Design review of a minibinder against a Rhodobacterales methyltransferase family protein

In the starting model, the binder covered two areas of the target, a methyltransferase family protein from Rhodobacterales. One was a largely hydrophobic stretch at the N-terminus. The other was a strand near the C-terminus, together with a neighboring helical patch. The structures and binding outcomes described here all came from computation, and none was measured.

Target sequence: MTLTLAQTLDRCLDIAGNPTAAISFPQRRMLGQALAFLPRQHYRRVLELGCGSGALARGLSARCDHYVGLDADADALDEASLMPSPYAQTEFRQGRVPEDIPEGPFDLVVLNGVLQDLPAEAIERLAVRLRQVAPSADILCLRSLLFEGPDEAFRPQAALAAALGRPLTACNFDRLFRIDVFEPERAAA

Starting binder, 66 residues: SIPEGVLRYFYEKGKSVQFRVRPDESAPPGNYIMNIIATDEDGNERFYDVTFHASDSFEDVEKQLQ

Modelled complex:
């Protein structure tokens, strides 16, 4: 049976649940869904931009050999550094996105709540830097949508896709958050 | 674009959606398969595959949904 896109969307809307019941613990749910949505089970070297106090770092460090977290907030990083990982070497650095992104290579880059604060010019510089340090990486973006209007729900991720020159390859959209994946192209021509 | 249109459509309806997009290797370049996963309130998942072309307009799809 072959449905048109419109017929499929109509059926999916009839099935899809109302995310209002998930308001409790929206950050915890978002982080768990991001880990579940990763394209691969294991990575060699992971970069998290916007790591904060390390709420996602523990889960990411269980999925890699080496984890690097970058955030501008020194107090948050002091808290993050108190959480040792038995799985991977972890490193937390203070710095700004994109100016202070460390050298690669990385095979996963996670953008955790940083895009909405970047002007378009900075998103373009971010894309240039990611091509330098993570040319073959999966890129996963996650962002809370709680208390955000419709334009802010879409504009930052659309700007990133344009700057990267890569199409969105996966999305897990819950009205409380979105998780977007940009996978590298599989084969060079 | 179709993926962004789908997201906007579910956003406006207050509904969740998951999908993955890959090239349709059985078709000429520019054709894609979207695997859509709909999850109900009990956590049951339903899976659908649809095809679209890079030049397709979500505006045209939206007319069919009315």
């Amino acid at each position: 049976m072959t449905l048109t896109l419109a017929q499929t969307l109509d059926r999916c809307l009839d099935i899809a649940g109302n995310p209002t019941a998930a308001i409790s613990f929206p950050q915890r749910r978002m982080l768990g869904q991001a880990l579940a949505f990763l394209p691969r089970q294991h990575y060699r070297r992971v970069l998290e931009l916007g790591c904060g106090s390390g709420a996602l770092a523990r889960g990411l460090s269980a999925r890699c050999d080496h984890y690097v977290g970058l955030d501008a907030d020194a107090d948050a990083l002091d808290e993050a550094s108190l959480m040792p990982s038995p799985y991977a070497q972890t490193e937390f650095r203070q710095g700004r996105v994109p100016e202070d992104i460390p050298e690669g290579p990385f095979d996963l880059v996670v953008l955790n709540g940083v895009l909405q604060d970047l002007p378009a010019e900075a998103i373009e510089r971010l894309a240039v830097r990611l091509r330098q340090v993570a040319p073959s990486a999966d890129i996963l973006c996650l962002r809370s949508l709680l208390f955000e209007g419709p334009d802010e729900a879409f504009r930052p991720q659309a700007a990133l896709a344009a700057a990267l020159g890569r199409p969105l390859t996966a999305c897990n959209f819950d009205r409380l958050f979105r998780i977007d994946v940009f996978e590298p192209e599989r084969a060079a021509a | 674009s179709i993926p962004e249109g789908v997201l906007r459509y579910f956003y406006e309806k207050g509904k969740s959606v998951q999908f993955r997009v890959r090239p349709d290797e059985s078709a000429p370049p520019g054709n894609y398969i979207m695997n859509i996963i709909a999850t109900d309130e009990d956590g049951n998942e339903r899976f659908y595959d649809v095809t679209f072309h890079a030049s397709d307009s979500f505006e045209d799809v939206e007319k069919q949904l009315q």

The binder's first strand paired with the target's strand, with backbone hydrogen bonds from binder V17, F19 and V21 to target F173, C171 and T169, respectively. On the binder's first helix, L7, R8 and Y11 lay against a patch that included target F154 and F173. Other residues of that helix, along with the binder's later strands and second helix, covered N-terminal target residues such as L5, L9, C12 and L13. Each round mutated the best design so far and was compared with it.

Round 1. E4V/R46L was predicted to bind far worse than the starting design. Binder E4, in the first helix, had made no steady target contact, while R46, in the third strand, had rested against target I15. The variant had no reliable pose, so its new contacts could not be read. Both mutations replaced a charged side chain with a hydrophobic one, but their effects could not be separated, and neither was kept.

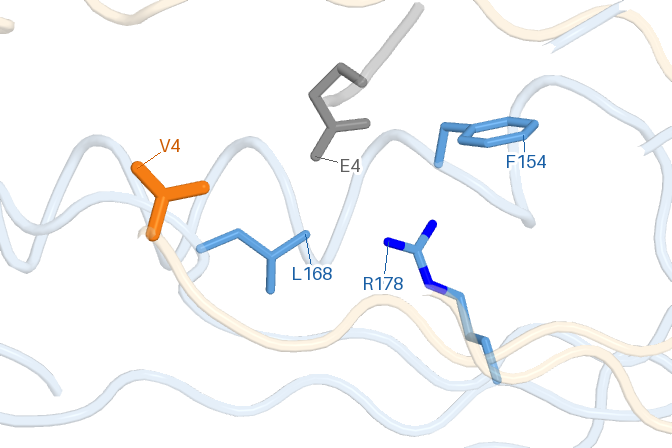
E4V laid onto the earlier pose near target F154, L168 and R178, with the old side chain in gray, the new one in orange and target residues in blue. Each close-up shows one of several predicted models, with close polar atoms joined by dashes; the discussion ignores those that don't recur across predictions.

Round 2. E4Q/F10I scored far below the starting design. Binder F10, in the first helix, had packed against target L9, C12 and L13, whereas E4 had no stable partner. Isoleucine is smaller than phenylalanine and less favorable in a helix, and glutamine removes the charge of glutamate. Either mutation could have contributed, and the variant could not be placed on the target with confidence. The starting design stayed.

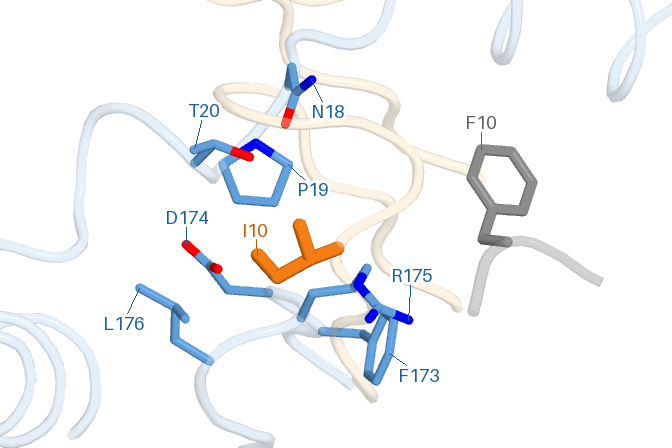
F10I laid onto the earlier pose, with target N18, P19, T20 and F173 through L176.

Round 3. With G14D, predicted binding was sharply reduced. Binder G14 sat in the loop between the first helix and first strand, only grazing target N18, P19 and R175. The aspartate variant had no dependable pose, despite the chance of a charge pair with that arginine. Glycine permits backbone angles that other residues tolerate poorly, so the loop may have needed that freedom, or may have lacked room for a side chain. G14 was retained.

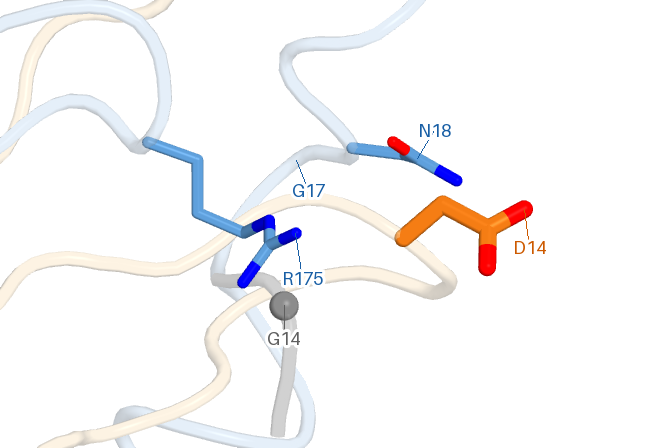
G14D laid onto the earlier pose beside target G17, N18 and R175.

Round 4. I37T was predicted to bind far better and became the best design so far. Binder position 37, in the second strand, made no steady target contact as either isoleucine or threonine. The pose shifted, however, and binder I2, V6 and Y9 lost their packing against target L5, L9 and L13, respectively. Threonine keeps the branched shape that suits a strand while being smaller and more polar. It may have acted indirectly, through the binder's own fold or the way it settled on the target, since local contacts did not explain the gain.

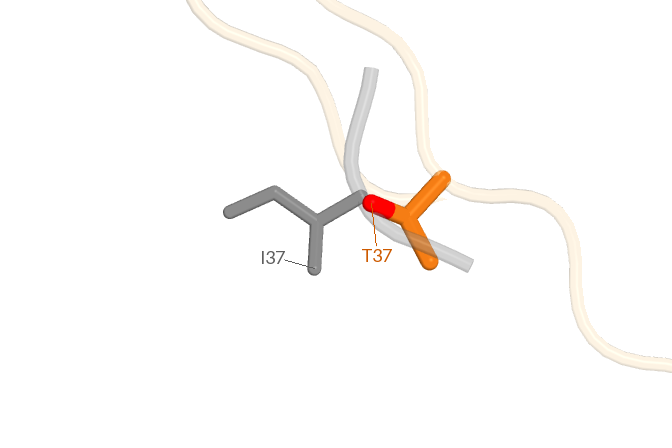
I37T, with no target residue close enough to be drawn.

Round 5. F19W scored below the I37T design. Binder F19, in the paired strand, had packed against target L168, A170 and C171 and made a backbone hydrogen bond with C171. Tryptophan preserved all of this and also reached target T169, but binder V21 lost its own packing on T169. The larger ring may have crowded the neighboring part of the strand pairing, trading one contact for another. Phenylalanine was kept.

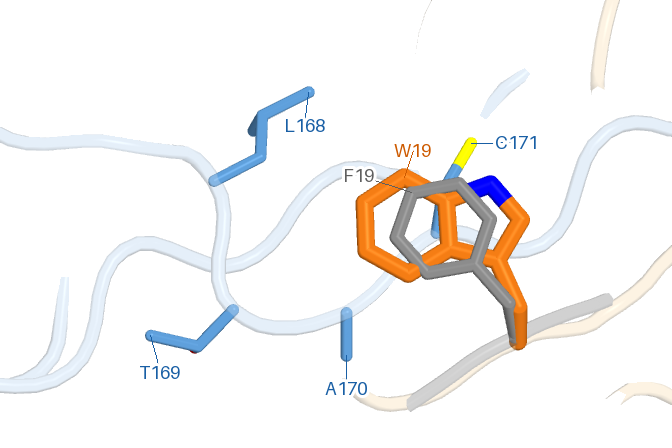
F19W with target L168, T169, A170 and C171.

Round 6. E4A was predicted to destabilize the complex greatly. In the I37T design, binder E4 had formed a salt bridge with target R178. Alanine made no steady target contact, and the pose moved. Unlike the earlier paired mutations, this one isolated position 4, and it suggested that the long, acidic side chain helped hold the first helix in place. The mutation was dropped.

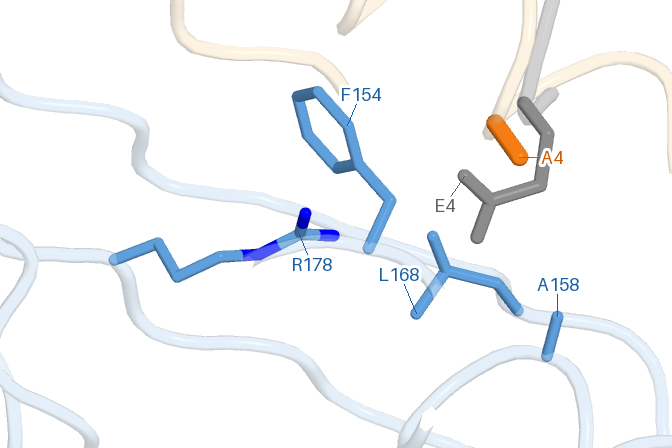
E4A with target F154, A158, L168 and R178.

Round 7. Predicted binding was much reduced by Q18E. Binder Q18, in the paired strand, had lain against target F37 and N172, and no trustworthy pose emerged for the glutamate variant. The two side chains are almost the same size, so the likely cause was the added charge or the loss of the amide's hydrogen bond donor. A carboxylate is costly to shield from water beside an aromatic ring and a neutral amide. Q18 stayed.

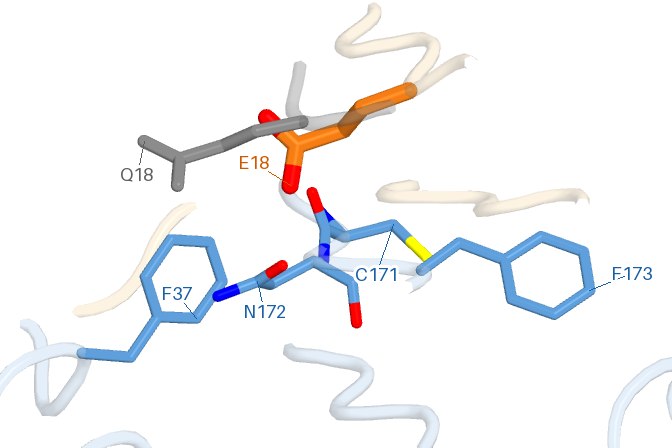
Q18E laid onto the earlier pose, with target F37, C171, N172 and F173.

Round 8. L7A was predicted to stabilize the complex and was carried forward with I37T. Binder L7, in the first helix, had packed against target F154, C171 and F173, of which alanine reached only F173. Elsewhere, binder P3 gained contact with target L168, binder Y11 with target A153, and binder R20 made a hydrogen bond to the backbone of target F37. Binder V17 and F19 lost their packing on target F173 and L168, respectively. A small, helix-favoring side chain may have let the helix seat more comfortably, with its neighbors making up for the contacts given away.

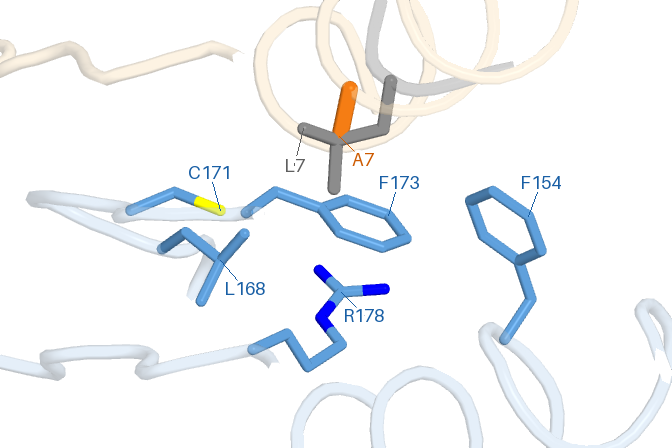
L7A with target F154, L168, C171, F173 and R178.

Round 9. E45P scored far below the L7A/I37T design. Neither residue at binder position 45, in the third strand, made steady contact with the target. The pose shifted, restoring the contacts of binder I2, V6 and Y9 with target L5, L9 and L13. Binder A7 came away from target F173, and a hydrogen bond between binder S16 and target D174 was lost. Proline lacks a backbone amide hydrogen and may have distorted the binder's sheet, altering the interface from a distance. It was not kept.

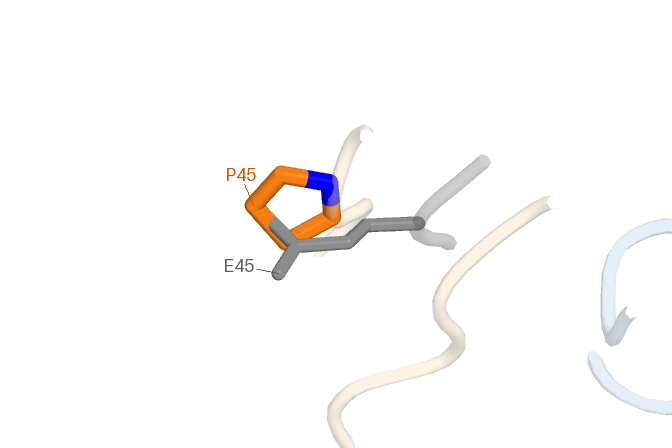
E45P, with the old binder laid onto the new pose and no target residue close enough to be drawn.

Round 10. E4K was predicted to bind far worse. In the best design so far, binder E4 only brushed target Q157, and the lysine variant had no reliable pose. That light contact did not account for so large a loss. Given the earlier salt bridge, a positive charge here may have been repelled by target R178, and it would also be less favorable near the start of a helix. Glutamate remained.

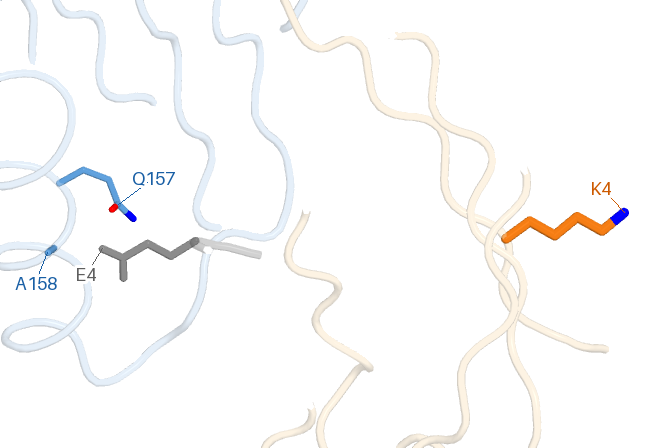
E4K laid onto the earlier pose near target Q157 and A158.

Round 11. E25A greatly reduced predicted binding. Binder E25, in the loop after the first strand, had formed a salt bridge with target R186, near the target's C-terminus. Alanine cannot make that interaction, and the variant's placement was uncertain. The charge pair may have helped secure this end of the binder, and the mutation was discarded.

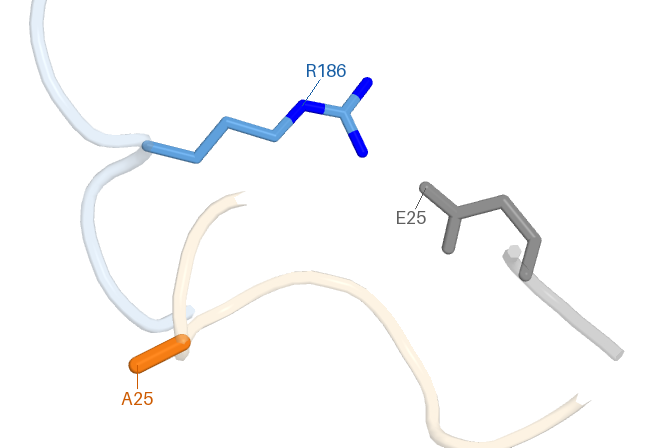
E25A laid onto the earlier pose beside target R186.

Round 12. E25V also scored far below the best design so far. Valine made no steady target contact in place of the salt bridge to target R186. The pose shifted much as in round 9: binder I2, V6 and Y9 returned to the target's N-terminal leucines, while binder A7 and S16 lost their contacts with target F173 and D174. The failure of both alanine and valine suggested that this loop position benefited from an acidic, or at least polar, side chain. E25 was retained.

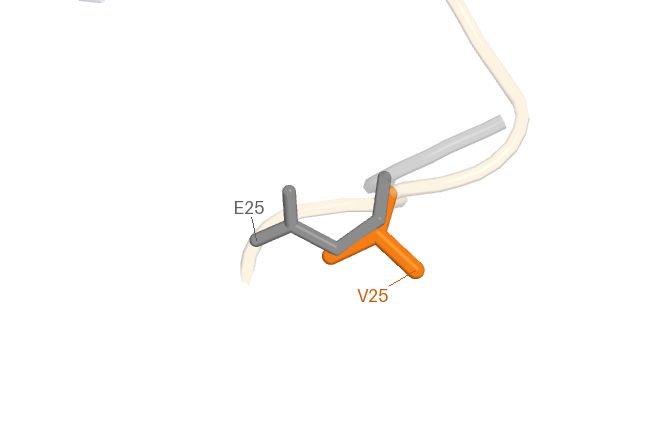
E25V, with the old binder laid onto the new pose and no target residue close enough to be drawn.

Round 13. E4L/F19L was predicted to destabilize the complex by a wide margin. At binder position 4, leucine packed against target A158 and L168, where glutamate had only skimmed Q157. At binder position 19, leucine kept the backbone hydrogen bond and packing with target C171 but lost A170. The pose moved, binder R8 gained a salt bridge with target D151, and binder S16 lost its hydrogen bond to target D174. The new contacts evidently did not offset what was lost, although the blame could not be assigned to one mutation. Neither was kept.

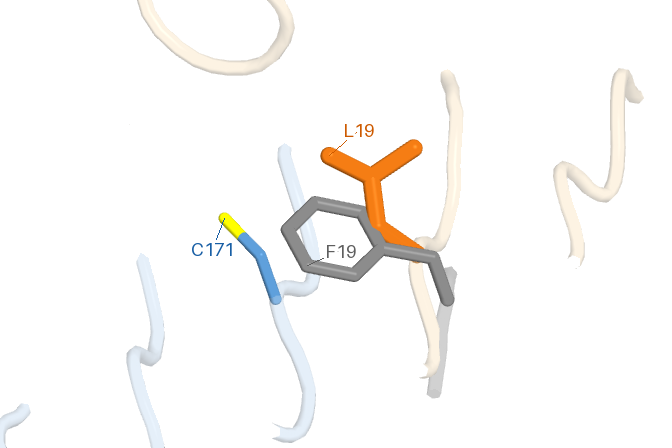
F19L with target C171, with the old binder laid onto the new pose.

Round 14. P3Q/K15M was predicted to bind better and became the best design so far. Binder P3, early in the first helix, had packed against target L168. Glutamine kept that contact, extended to target P167 and made a hydrogen bond to the backbone of L168. In the binder's loop, K15 had just touched target F173, and methionine had no steady contact. Binder F19 regained target L168, while the bond from binder S16 to target D174 disappeared. The new hydrogen bond was a plausible source of the gain, since an amide suits exposed loop backbone, but neither mutation was tested alone.

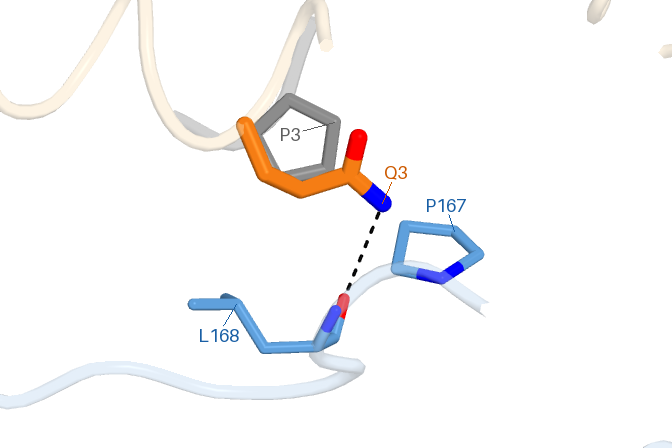
P3Q with target P167 and L168.

Round 15. With S16Y, predicted binding was reduced. Binder S16, at the start of the first strand, had been in slight contact with target F173, D174 and R175. Tyrosine packed against D174. An aromatic ring may have been a poor match for this charged target loop, though the contacts showed no clear cause for the loss. Serine was kept.

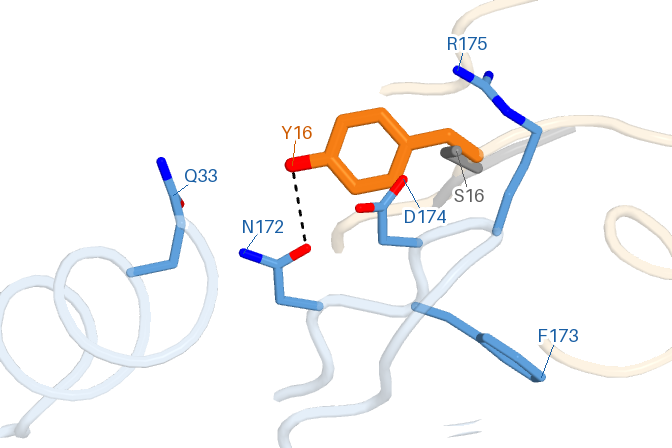
S16Y with target Q33, N172, F173, D174 and R175.

The best design overall was the one from round 14, carrying P3Q/L7A/K15M/I37T. It was predicted to bind far better than the starting design, and its interface was modelled with confidence.

Final binder: SIQEGVARYFYEKGMSVQFRVRPDESAPPGNYIMNITATDEDGNERFYDVTFHASDSFEDVEKQLQ

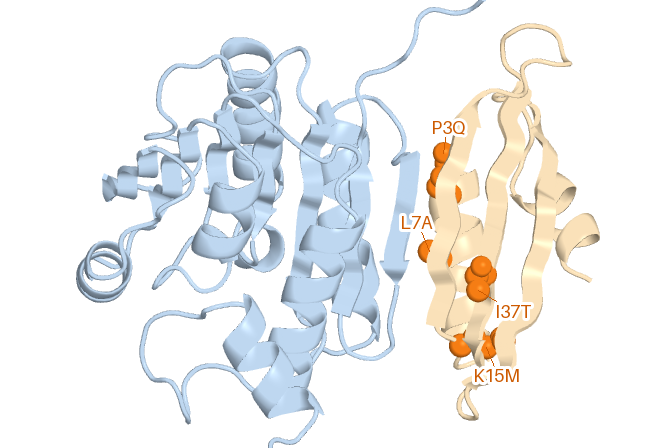
The whole final complex, with the target in pale blue, the binder in pale orange and the side chains that differ from the start as orange spheres.

The predictions favored a binder that paired with the target's T169 to F173 strand and laid a helix over the adjacent aromatic patch. Binder V17, F19 and V21 supplied the backbone hydrogen bonds. Along that strand, the preferred side chains were phenylalanine rather than tryptophan at 19, against target L168 and C171, and neutral glutamine rather than glutamate at 18, against target F37 and N172. Binder R20 also rested on target F37, and serine was preferred to tyrosine at binder position 16.

On the binder's helix, the predictions favored glutamate at 4, which in the final model packed against target F154 and formed a salt bridge with R178. Every variant that replaced it scored far lower. A small side chain suited position 7, facing target F173, and glutamine at 3, introduced together with M15, reached the backbone of target L168. Binder R8 packed on target F154 and binder Y11 on target P150, F154 and F173, though neither was varied.

Beyond this core, the predictions favored G14, E25 and T37 in the binder, although none made a steady contact in the final interface. They argued against proline at 45 in the binder's sheet, against removing the acidic side chains at 4 and 25, and against adding bulk at 16 or 19. The target's N-terminal leucines lay outside the final interface, and the variants in which the binder's helix returned to them were predicted to bind far worse.